# A nanobody against an IclR-ED domain-containing protein

## The starting design and how it sat

The target was an IclR-ED domain-containing protein from Nocardioidaceae; the sequence used may be one domain of it. The binder was a nanobody, numbered here sequentially along the chain.

Target sequence: MHSPVGRRLPAYSTALGRAILAEHPADVREALVPDAIDPITTHTVTERDAVLAIIDKAADLGYAAESDESCIGVRCFGVALPFARPAIDGLSVAVPMSRLDGAREDFIIETLLSVKARLSMEFAHSVR

Starting nanobody sequence: QVQLVETGGGLVQPGGSLRLSCTASGFNFSSAVMTWYRQAPGKQRELVAVISSLIGEINYTDSVRGRFTISRDNTKNMVYLQMNSLKPEDTAVYYCNVFSSSSWGQGTQVTVSS

Here is the predicted structure of the unmutated complex.
């Protein structure tokens, strides 16, 4: 589902935004997720505590993923990038679920995490 | 839950070698990006080596490149760090982890002293 030109999706309802929020302190995350969450699709998670739990899990995993929440039939993956602290940049992949299987999903996730890990080593070295 | 057990540390002379082992559980190891970190006294924990499974990527920080070798055995859920040509600045507690996890094992102490 494509939005009209200029429409913005809230960070707390996208894989990319959740991955970025996961790099922020818990009190910042809680401040940025409203009590009233407008659904983008019929599958959008709209319960605040559930969204916060998803972001907490993304912090633990190092990536976020969602299915059907921003576009029916699409699964999205996102990671935050270490160019700023706290993170403000990320990288995401959106895949039609009809073209996705477990092996391809694992490959996408590992690729995103490998990029994040390499940049984390390079960024820390550069900032020295 | 993520559980990590590090072994193989010890006291060695400069120029010596050690092989660290890590047993991991509580996650899908065969598709995980595995890491070694170290924390020297009074310093922040730093990422020193990374190994993926599916894409086959291995990376090291400059301070250990050419001296340390990370490897993994997906059939045993183990990751290893072969440390050669050890220097006093390698003295630290070494931790393995799955990348980005906030769950840590107890680590294994490596001490390099003359």
């Amino acid at each position: 589902m494509h939005s009209p030109v200029g429409r913005r999706l809230p960070a707390y309802s996208t894989a990319l935004g959740r991955a970025i929020l996961a790099e922020h302190p818990a009190d910042v995350r809680e401040a940025l997720v409203p009590d009233a969450i407008d659904p983008i699709t019929t599958h959008t998670v709209t319960e605040r505590d559930a969204v916060l739990a998803i972001i907490d899990k993304a912090a633990d995993l190092g990536y976020a993923a969602e299915s059907d929440e921003s576009c029916i039939g699409v699964r999205c993956f996102g990671v935050a990038l270490p160019f700023a602290r706290p993170a403000i940049d990320g990288l995401s992949v959106a895949v039609p679920m009809s073209r996705l299987d477990g092996a391809r999903e694992d490959f996408i996730i590992e690729t995103l995490l490998s990029v994040k890990a390499r940049l984390s080593m390079e960024f820390a070295h550069s900032v020295r | 839950q993520v559980q990590l057990v590090e072994t193989g540390g010890g006291l060695v002379q400069p120029g010596g070698s050690l092989r660290l082992s890590c047993t991991a559980s509580g996650f899908n190891f065969s598709s995980a990006v595995m890491t070694w970190y170290r924390q020297a006294p009074g310093k922040q924990r730093e990422l020193v080596a990374v190994i993926s499974s599916l894409i086959g990527e291995i990376n090291y920080t400059d301070s250990v490149r050419g001296r340390f070798t990370i490897s993994r055995d997906n059939t045993k859920n183990m990751v290893y760090l072969q440390m050669n040509s050890l220097k006093p600045e390698d003295t630290a507690v070494y931790y393995c982890n799955v990348f980005s996890s906030s769950s840590w094992g107890q680590g294994t102490q490596v001490t390099v002293s003359s």

The direction of every binding change described here was computed, as were the structures, and none of it was checked by experiment.

In the starting model, the nanobody lay mainly across helical parts of the target. CDR2 did much of the work around the target's Glu110: Ser53, Leu54 and Ile55 all hydrogen-bonded to it through their backbones. Binder Glu57 formed a salt bridge with target Arg118, and Val50 packed on Ala117 and Met121. From CDR1, Ser31 rested on Asp106 and Val33 on Glu110 and Leu113. CDR3 contributed Phe99, which lay against Leu113, Lys116 and Ala117.

## CDR3 at position 99

The first mutant combined two changes, glutamate 57 to aspartate and phenylalanine 99 to valine. In the template, Glu57 held the salt bridge with Arg118, while Phe99 covered Leu113, Lys116 and Ala117. Grafting both onto the template was predicted to loosen its grip on the target by a large margin, so neither was kept. The model gave no dependable placement for the mutant, so there were no new contacts to interpret, and the result could not be divided between the shorter acid and the smaller hydrophobic side chain.

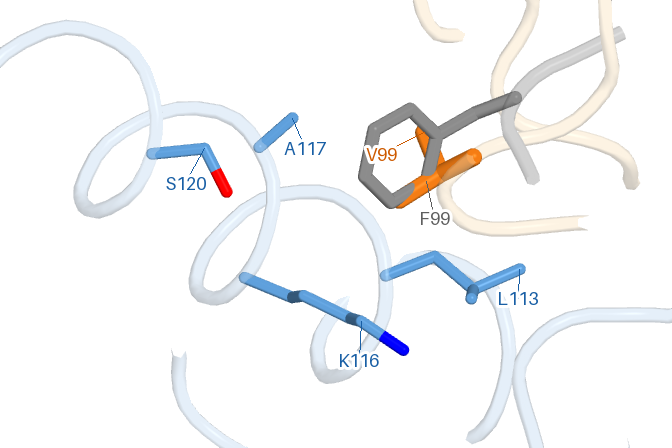
Phenylalanine 99 to valine, with the old side chain gray, the new one orange, and target residues Leu113, Lys116, Ala117 and Ser120 blue. These views use one predicted model apiece and draw its polar contacts as dashes; the text goes by what most predictions agree on, which may be fewer bonds.

The next mutant made a single change, phenylalanine 99 to asparagine, at the same spot against Leu113, Lys116 and Ala117. It was predicted to render the binder stickier toward the target, and it became part of the template. The Asn99 side chain hydrogen-bonded to the backbone of Leu61 and packed on Leu61 and Leu113. Elsewhere, Val2 now packed on Asp60 and Ser52 hydrogen-bonded to Glu110, while Val33 lost its packing on Glu110 and Val50 its packing on Met121. The likely benefit was polarity: an amide can hydrogen-bond to an exposed backbone, which a phenyl ring cannot do in the same way.

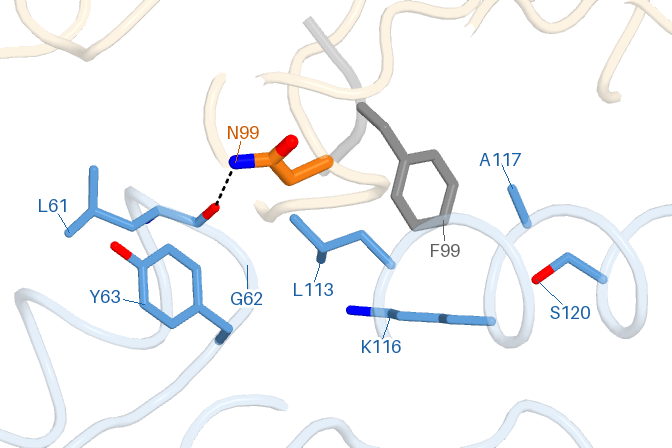
Phenylalanine 99 to asparagine, near target residues Leu61, Gly62, Tyr63, Leu113, Lys116, Ala117 and Ser120.

Asparagine 99 to isoleucine then replaced the residue that was bonding to Leu61's backbone and packing on Leu61 and Leu113. With isoleucine there, the modelled complex seemed far more loosely bound, and the template kept Asn99. No reliable pose came with this mutant. A plausible reason is that isoleucine's side chain has no polar group to replace the lost hydrogen bond.

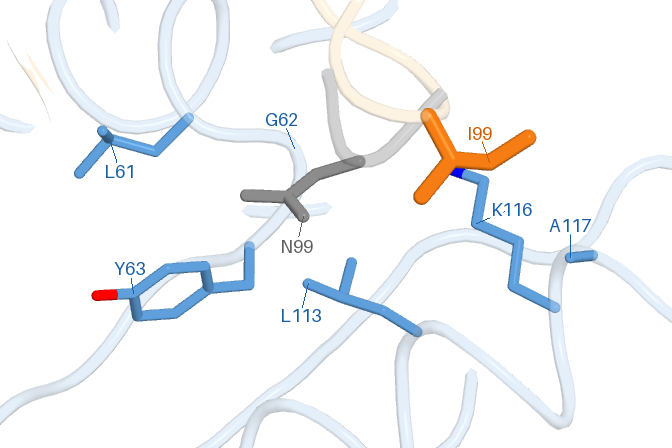
Asparagine 99 to isoleucine, with target residues Leu61, Gly62, Tyr63, Leu113, Lys116 and Ala117 drawn.

Another mutant paired asparagine 99 to serine with serine 103 to aspartate. Asn99 had the contacts just described, and the Ser103 side chain hydrogen-bonded to the backbone of Asp60. The pair was evaluated computationally for its effect on binding, and the call was strongly unfavorable; both changes were dropped. The interface could not be modelled with confidence. Aspartate 103 would have brought negative charge close to the target's Asp60, a possible cause, but the shorter side chain at 99 may have mattered too.

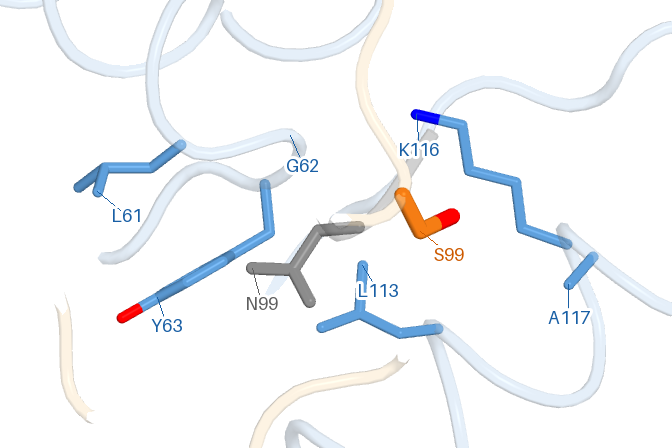
Asparagine 99 to serine, laid onto the earlier design's pose, with target residues Leu61, Gly62, Tyr63, Leu113, Lys116 and Ala117.

## The CDR2 edge and CDR3 Ser101

In CDR2, isoleucine 55 to leucine was tried on its own. Ile55 packed on Glu110 and Thr111 and hydrogen-bonded to Glu110 through its backbone. Predicted binding after the change was about the same, and the template kept isoleucine. Leu55 retained the backbone bond and the packing on Glu110, and touched Phe107 rather than Thr111. The two side chains are both hydrophobic and alike in size, which probably explains the small effect.

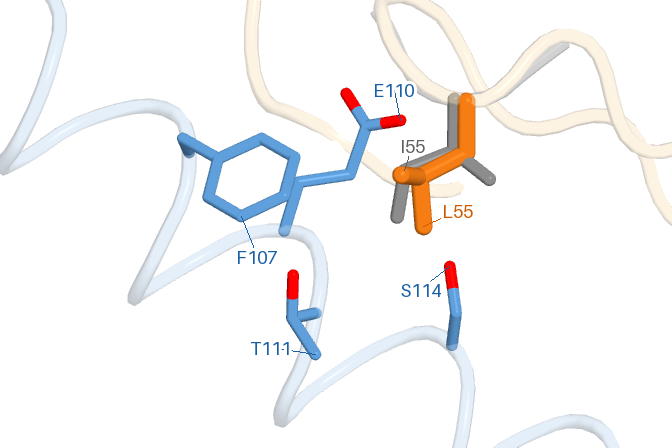
Isoleucine 55 to leucine, beside target residues Phe107, Glu110, Thr111 and Ser114.

Serine 101 to aspartate came next, in CDR3. The Ser101 side chain hydrogen-bonded to the backbone of Asp60 and packed on Leu61. Grafting aspartate onto the template was predicted to loosen its grip on the target greatly, and serine stayed. No trustworthy arrangement of the mutant emerged. Repulsion between the new negative charge and nearby Asp60 is a reasonable inference.

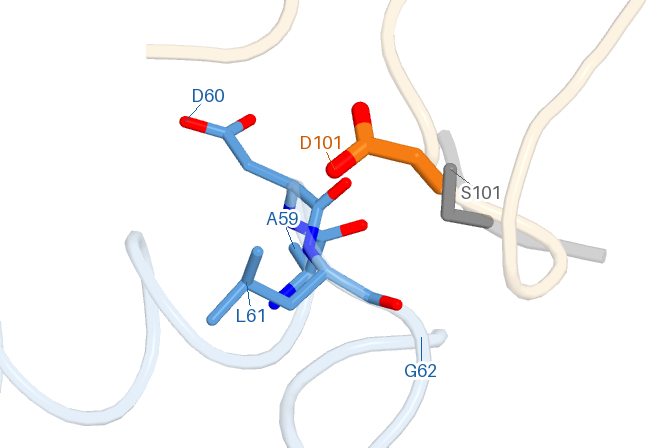
Serine 101 to aspartate, laid onto the earlier design's pose, with target residues Ala59, Asp60, Leu61 and Gly62.

The same serine was then changed to leucine, together with serine 30 to glutamate in CDR1. Ser101 still had its bond to Asp60's backbone and its packing on Leu61; Ser30 made only slight contact with Glu110. The double mutant was predicted to be far less sticky toward the target, and neither change was carried forward. Leu101 packed on Asp60 without the hydrogen bond, and Glu30 remained at the margin of Glu110. Contacts from Val2 to Asp60 and from Ser52 and Ile55 to Glu110 also disappeared. Leucine's inability to hydrogen-bond through its side chain probably contributed, though the added acid at 30 was not tested separately.

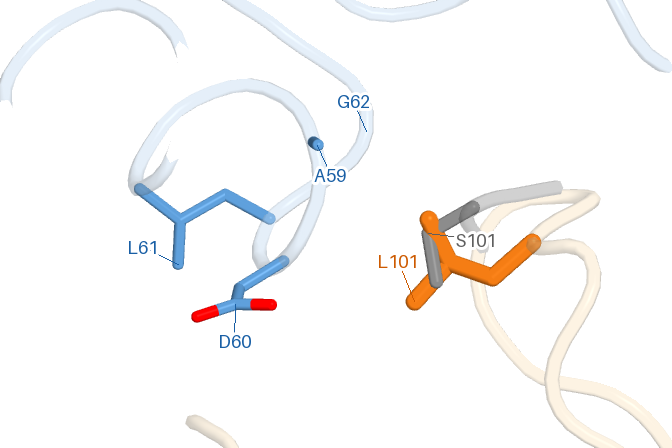
Serine 101 to leucine, near target residues Ala59, Asp60, Leu61 and Gly62.

## The middle of CDR2

Valine 50 to phenylalanine addressed a residue that only grazed Ala117 and Met121 in the template. With phenylalanine 50, the modelled complex seemed more tightly bound, and the change was adopted. Phe50 packed on Ala117, Arg118 and Met121, while Ser52 lost its hydrogen bond to Glu110. The larger aromatic side chain probably covered this largely hydrophobic patch better.

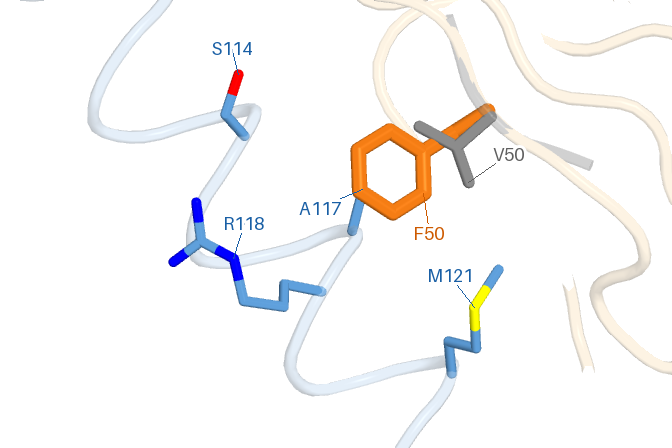
Valine 50 to phenylalanine, with target residues Ser114, Ala117, Arg118 and Met121.

Two arginines followed in one mutant: serine 52 to arginine and serine 101 to arginine. Ser52 packed on Glu110, and Ser101 held Asp60's backbone and Leu61. The pair was evaluated computationally, and the call was unfavorable, so both serines remained. Arg52 formed a salt bridge with Glu110 and hydrogen bonds to Thr111 and Ser114, but it sat close to the like-charged Arg118. Arg101 kept the bond to Asp60's backbone and added a salt bridge with Asp60, while Ile55 lost its backbone bond to Glu110 and its packing on Glu110 and Thr111. These losses and the charge clash may have outweighed the new polar contacts; the two arginines were not separated.

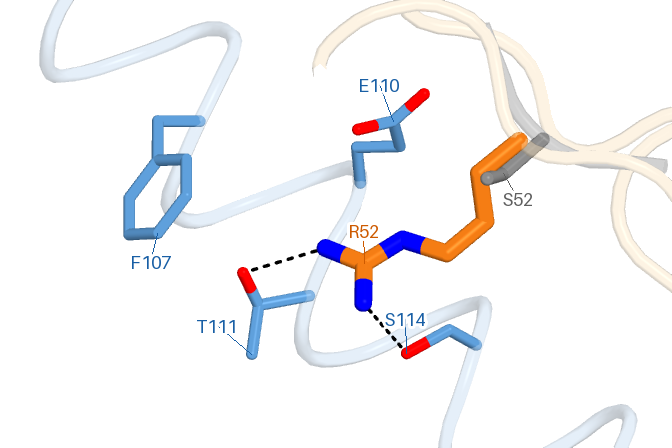
Serine 52 to arginine, beside target residues Phe107, Glu110, Thr111 and Ser114.

## The outer parts of the loops

Serine 102 to tyrosine affected a CDR3 residue that packed on Ala59 and shared a backbone-to-backbone hydrogen bond with it. Predicted binding after the change was about the same, and serine was retained. Tyr102 kept the backbone bond and gained packing and a hydrogen bond on Glu23. The contacts alone do not show why this added nothing.

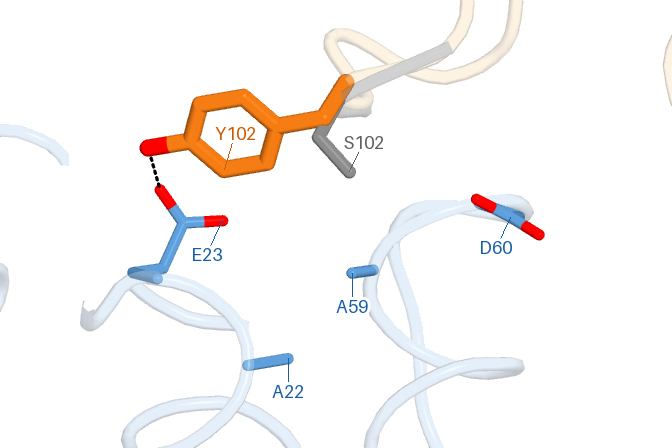
Serine 102 to tyrosine, with target residues Ala22, Glu23, Ala59 and Asp60.

In CDR1, serine 30 to threonine was tested where Ser30 lay at the fringe of Asp106 and Glu110. Grafting threonine onto the template was predicted to leave its grip on the target essentially unchanged, and serine stayed. Thr30 made slight contact with Glu110 alone. A small polar residue had replaced another at a marginal position, so little effect was unsurprising.

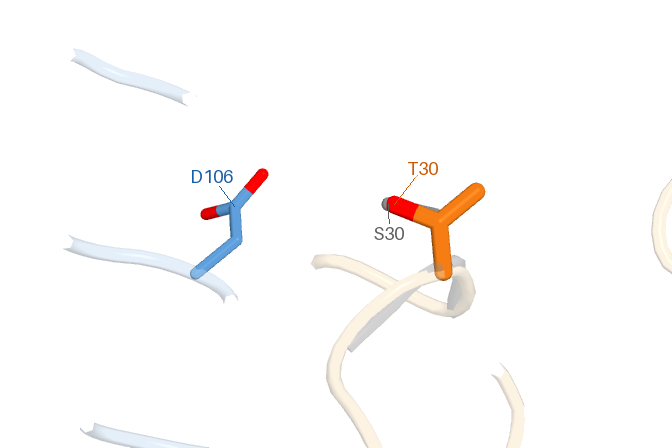
Serine 30 to threonine, near target residue Asp106.

The next mutant returned to CDR2 with phenylalanine 50 to lysine and serine 52 to tyrosine. Phe50 was packing on Ala117, Arg118 and Met121, and Ser52 on Glu110. Together the changes were predicted to render the binder far less sticky toward the target, and the template kept Phe50 and Ser52. No usable pose was obtained. Lysine 50 would have placed positive charge near Arg118 in place of an aromatic side chain, a likely problem, but tyrosine 52 could also have contributed.

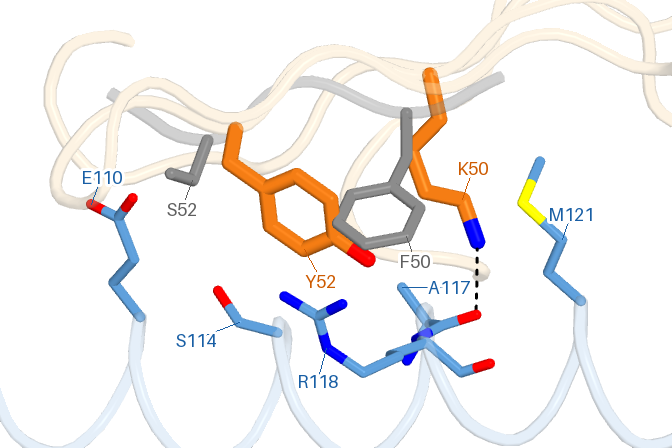
Phenylalanine 50 to lysine and serine 52 to tyrosine, with target residues Glu110, Ser114, Ala117, Arg118 and Met121.

Serine 30 to arginine put a long, charged side chain at the marginal CDR1 position beside Asp106 and Glu110. The modelled complex seemed about as tightly bound as before, and the change was not kept. Arg30 still made only slight contact with the two acids. Opposite charge nearby apparently counted for little without firmer contact.

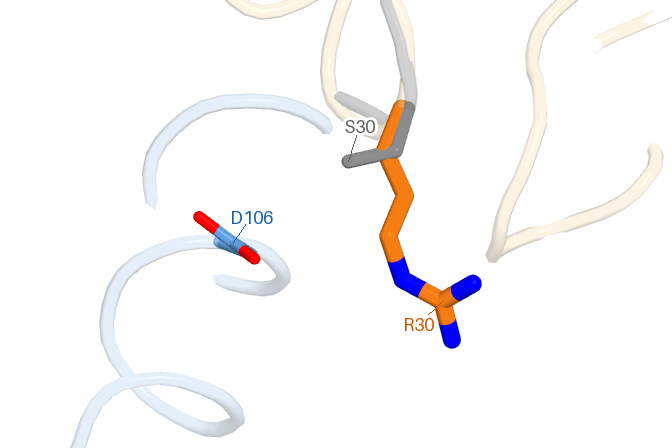
Serine 30 to arginine, near target residue Asp106.

## CDR2 and CDR3 over the helical surface

One mutant joined serine 52 to glycine in CDR2 with serine 100 to phenylalanine in CDR3. Ser52 packed on Glu110; Ser100 packed on Lys116 and hydrogen-bonded to it through its backbone. The pair was evaluated computationally, and the call was favorable, so both changes entered the template. Phe100 packed on Lys116, Ala117 and Ser120, while Gly52 only brushed Glu110. Ser30 gained a hydrogen bond to Asp106, Gly56 a backbone bond to Glu110, and Asn99 packing on Gly62. Some packing by Val33, Phe50 and Leu54 was lost. Phenylalanine's broader hydrophobic surface may have helped, but the contribution of glycine was not isolated.

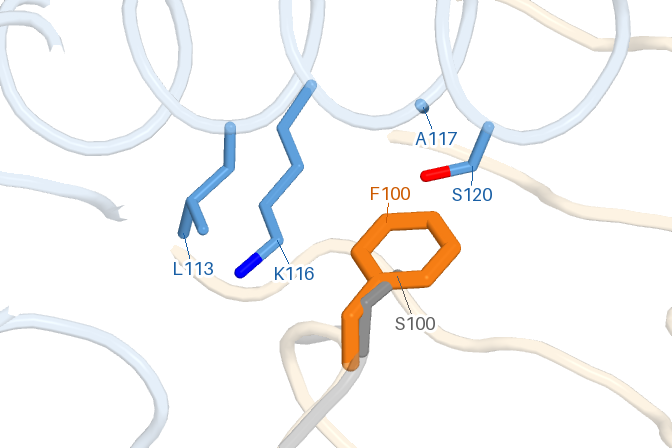
Serine 100 to phenylalanine, near target residues Leu113, Lys116, Ala117 and Ser120.

Finally, serine 53 to threonine was combined with isoleucine 55 to leucine. Ser53 bonded to Glu110 through its backbone; Ile55 did the same and packed on Phe107, Glu110 and Thr111. Predicted binding after these changes was weaker, and neither was kept. Both backbone bonds survived, and Glu57 gained a hydrogen bond to Ser114, but Leu55 lost Thr111 and Gly56 lost its backbone bond to Glu110. Leucine 55 had been neutral alone in an earlier template, so threonine 53 or the combination may have been responsible; the contacts do not settle it.

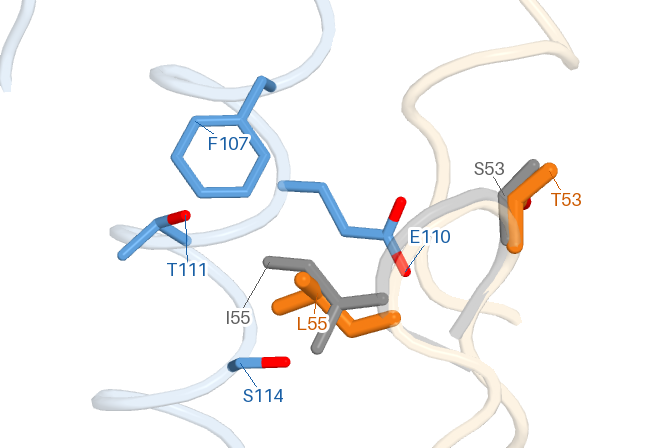
Serine 53 to threonine and isoleucine 55 to leucine, with target residues Phe107, Glu110, Thr111 and Ser114.

## The final design

The best design carried phenylalanine 50, glycine 52, asparagine 99 and phenylalanine 100. Its predicted binding was far stronger than that of the start, and its interface was modelled with confidence.

Final nanobody sequence: QVQLVETGGGLVQPGGSLRLSCTASGFNFSSAVMTWYRQAPGKQRELVAFIGSLIGEINYTDSVRGRFTISRDNTKNMVYLQMNSLKPEDTAVYYCNVNFSSSWGQGTQVTVSS

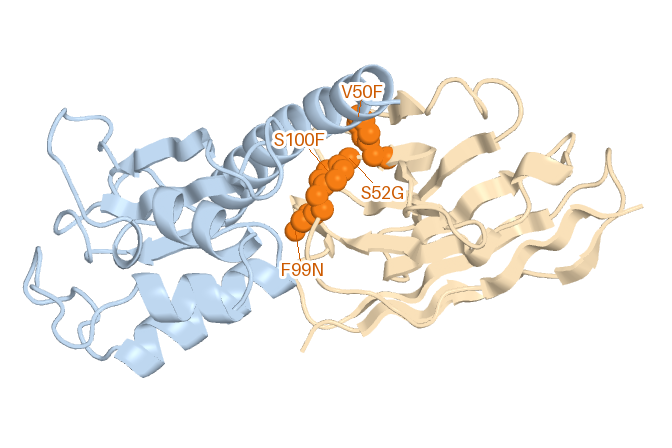
The whole final complex, with the target pale blue, the nanobody pale orange, and the side chains that differ from the start shown as orange spheres.

## What this target wants from a binder

The predictions favored a hydrophobic, aromatic side chain at position 50, over Ala117 and Met121. Phenylalanine did better than valine there, while lysine failed in a paired mutant. Phenylalanine at position 100 also looked useful over Lys116, Ala117 and Ser120, though it was tested only with glycine 52.

Position 99 favored asparagine, whose side chain could reach the backbone of Leu61. Phenylalanine was weaker and isoleucine much weaker; valine and serine also fared badly, but alongside other changes. Nearby, Ser101 and Ser103 suited the backbone of Asp60. Acidic residues looked risky there: aspartate 101 was strongly disfavored alone, and aspartate 103 in a pair. Leucine and arginine at 101 also lost ground in paired mutants.

Along CDR2, the predictions favored keeping the backbone bonds from positions 53 to 56 to Glu110, with a hydrophobic residue at 55. Small residues suited position 52 better than the arginine or tyrosine tried in pairs. Glu57 was a sensible residue to keep opposite Arg118, although its replacement was never tested alone. Positions 30 and 102 were tolerant of the single changes tried, so they offered less leverage than the center of the interface.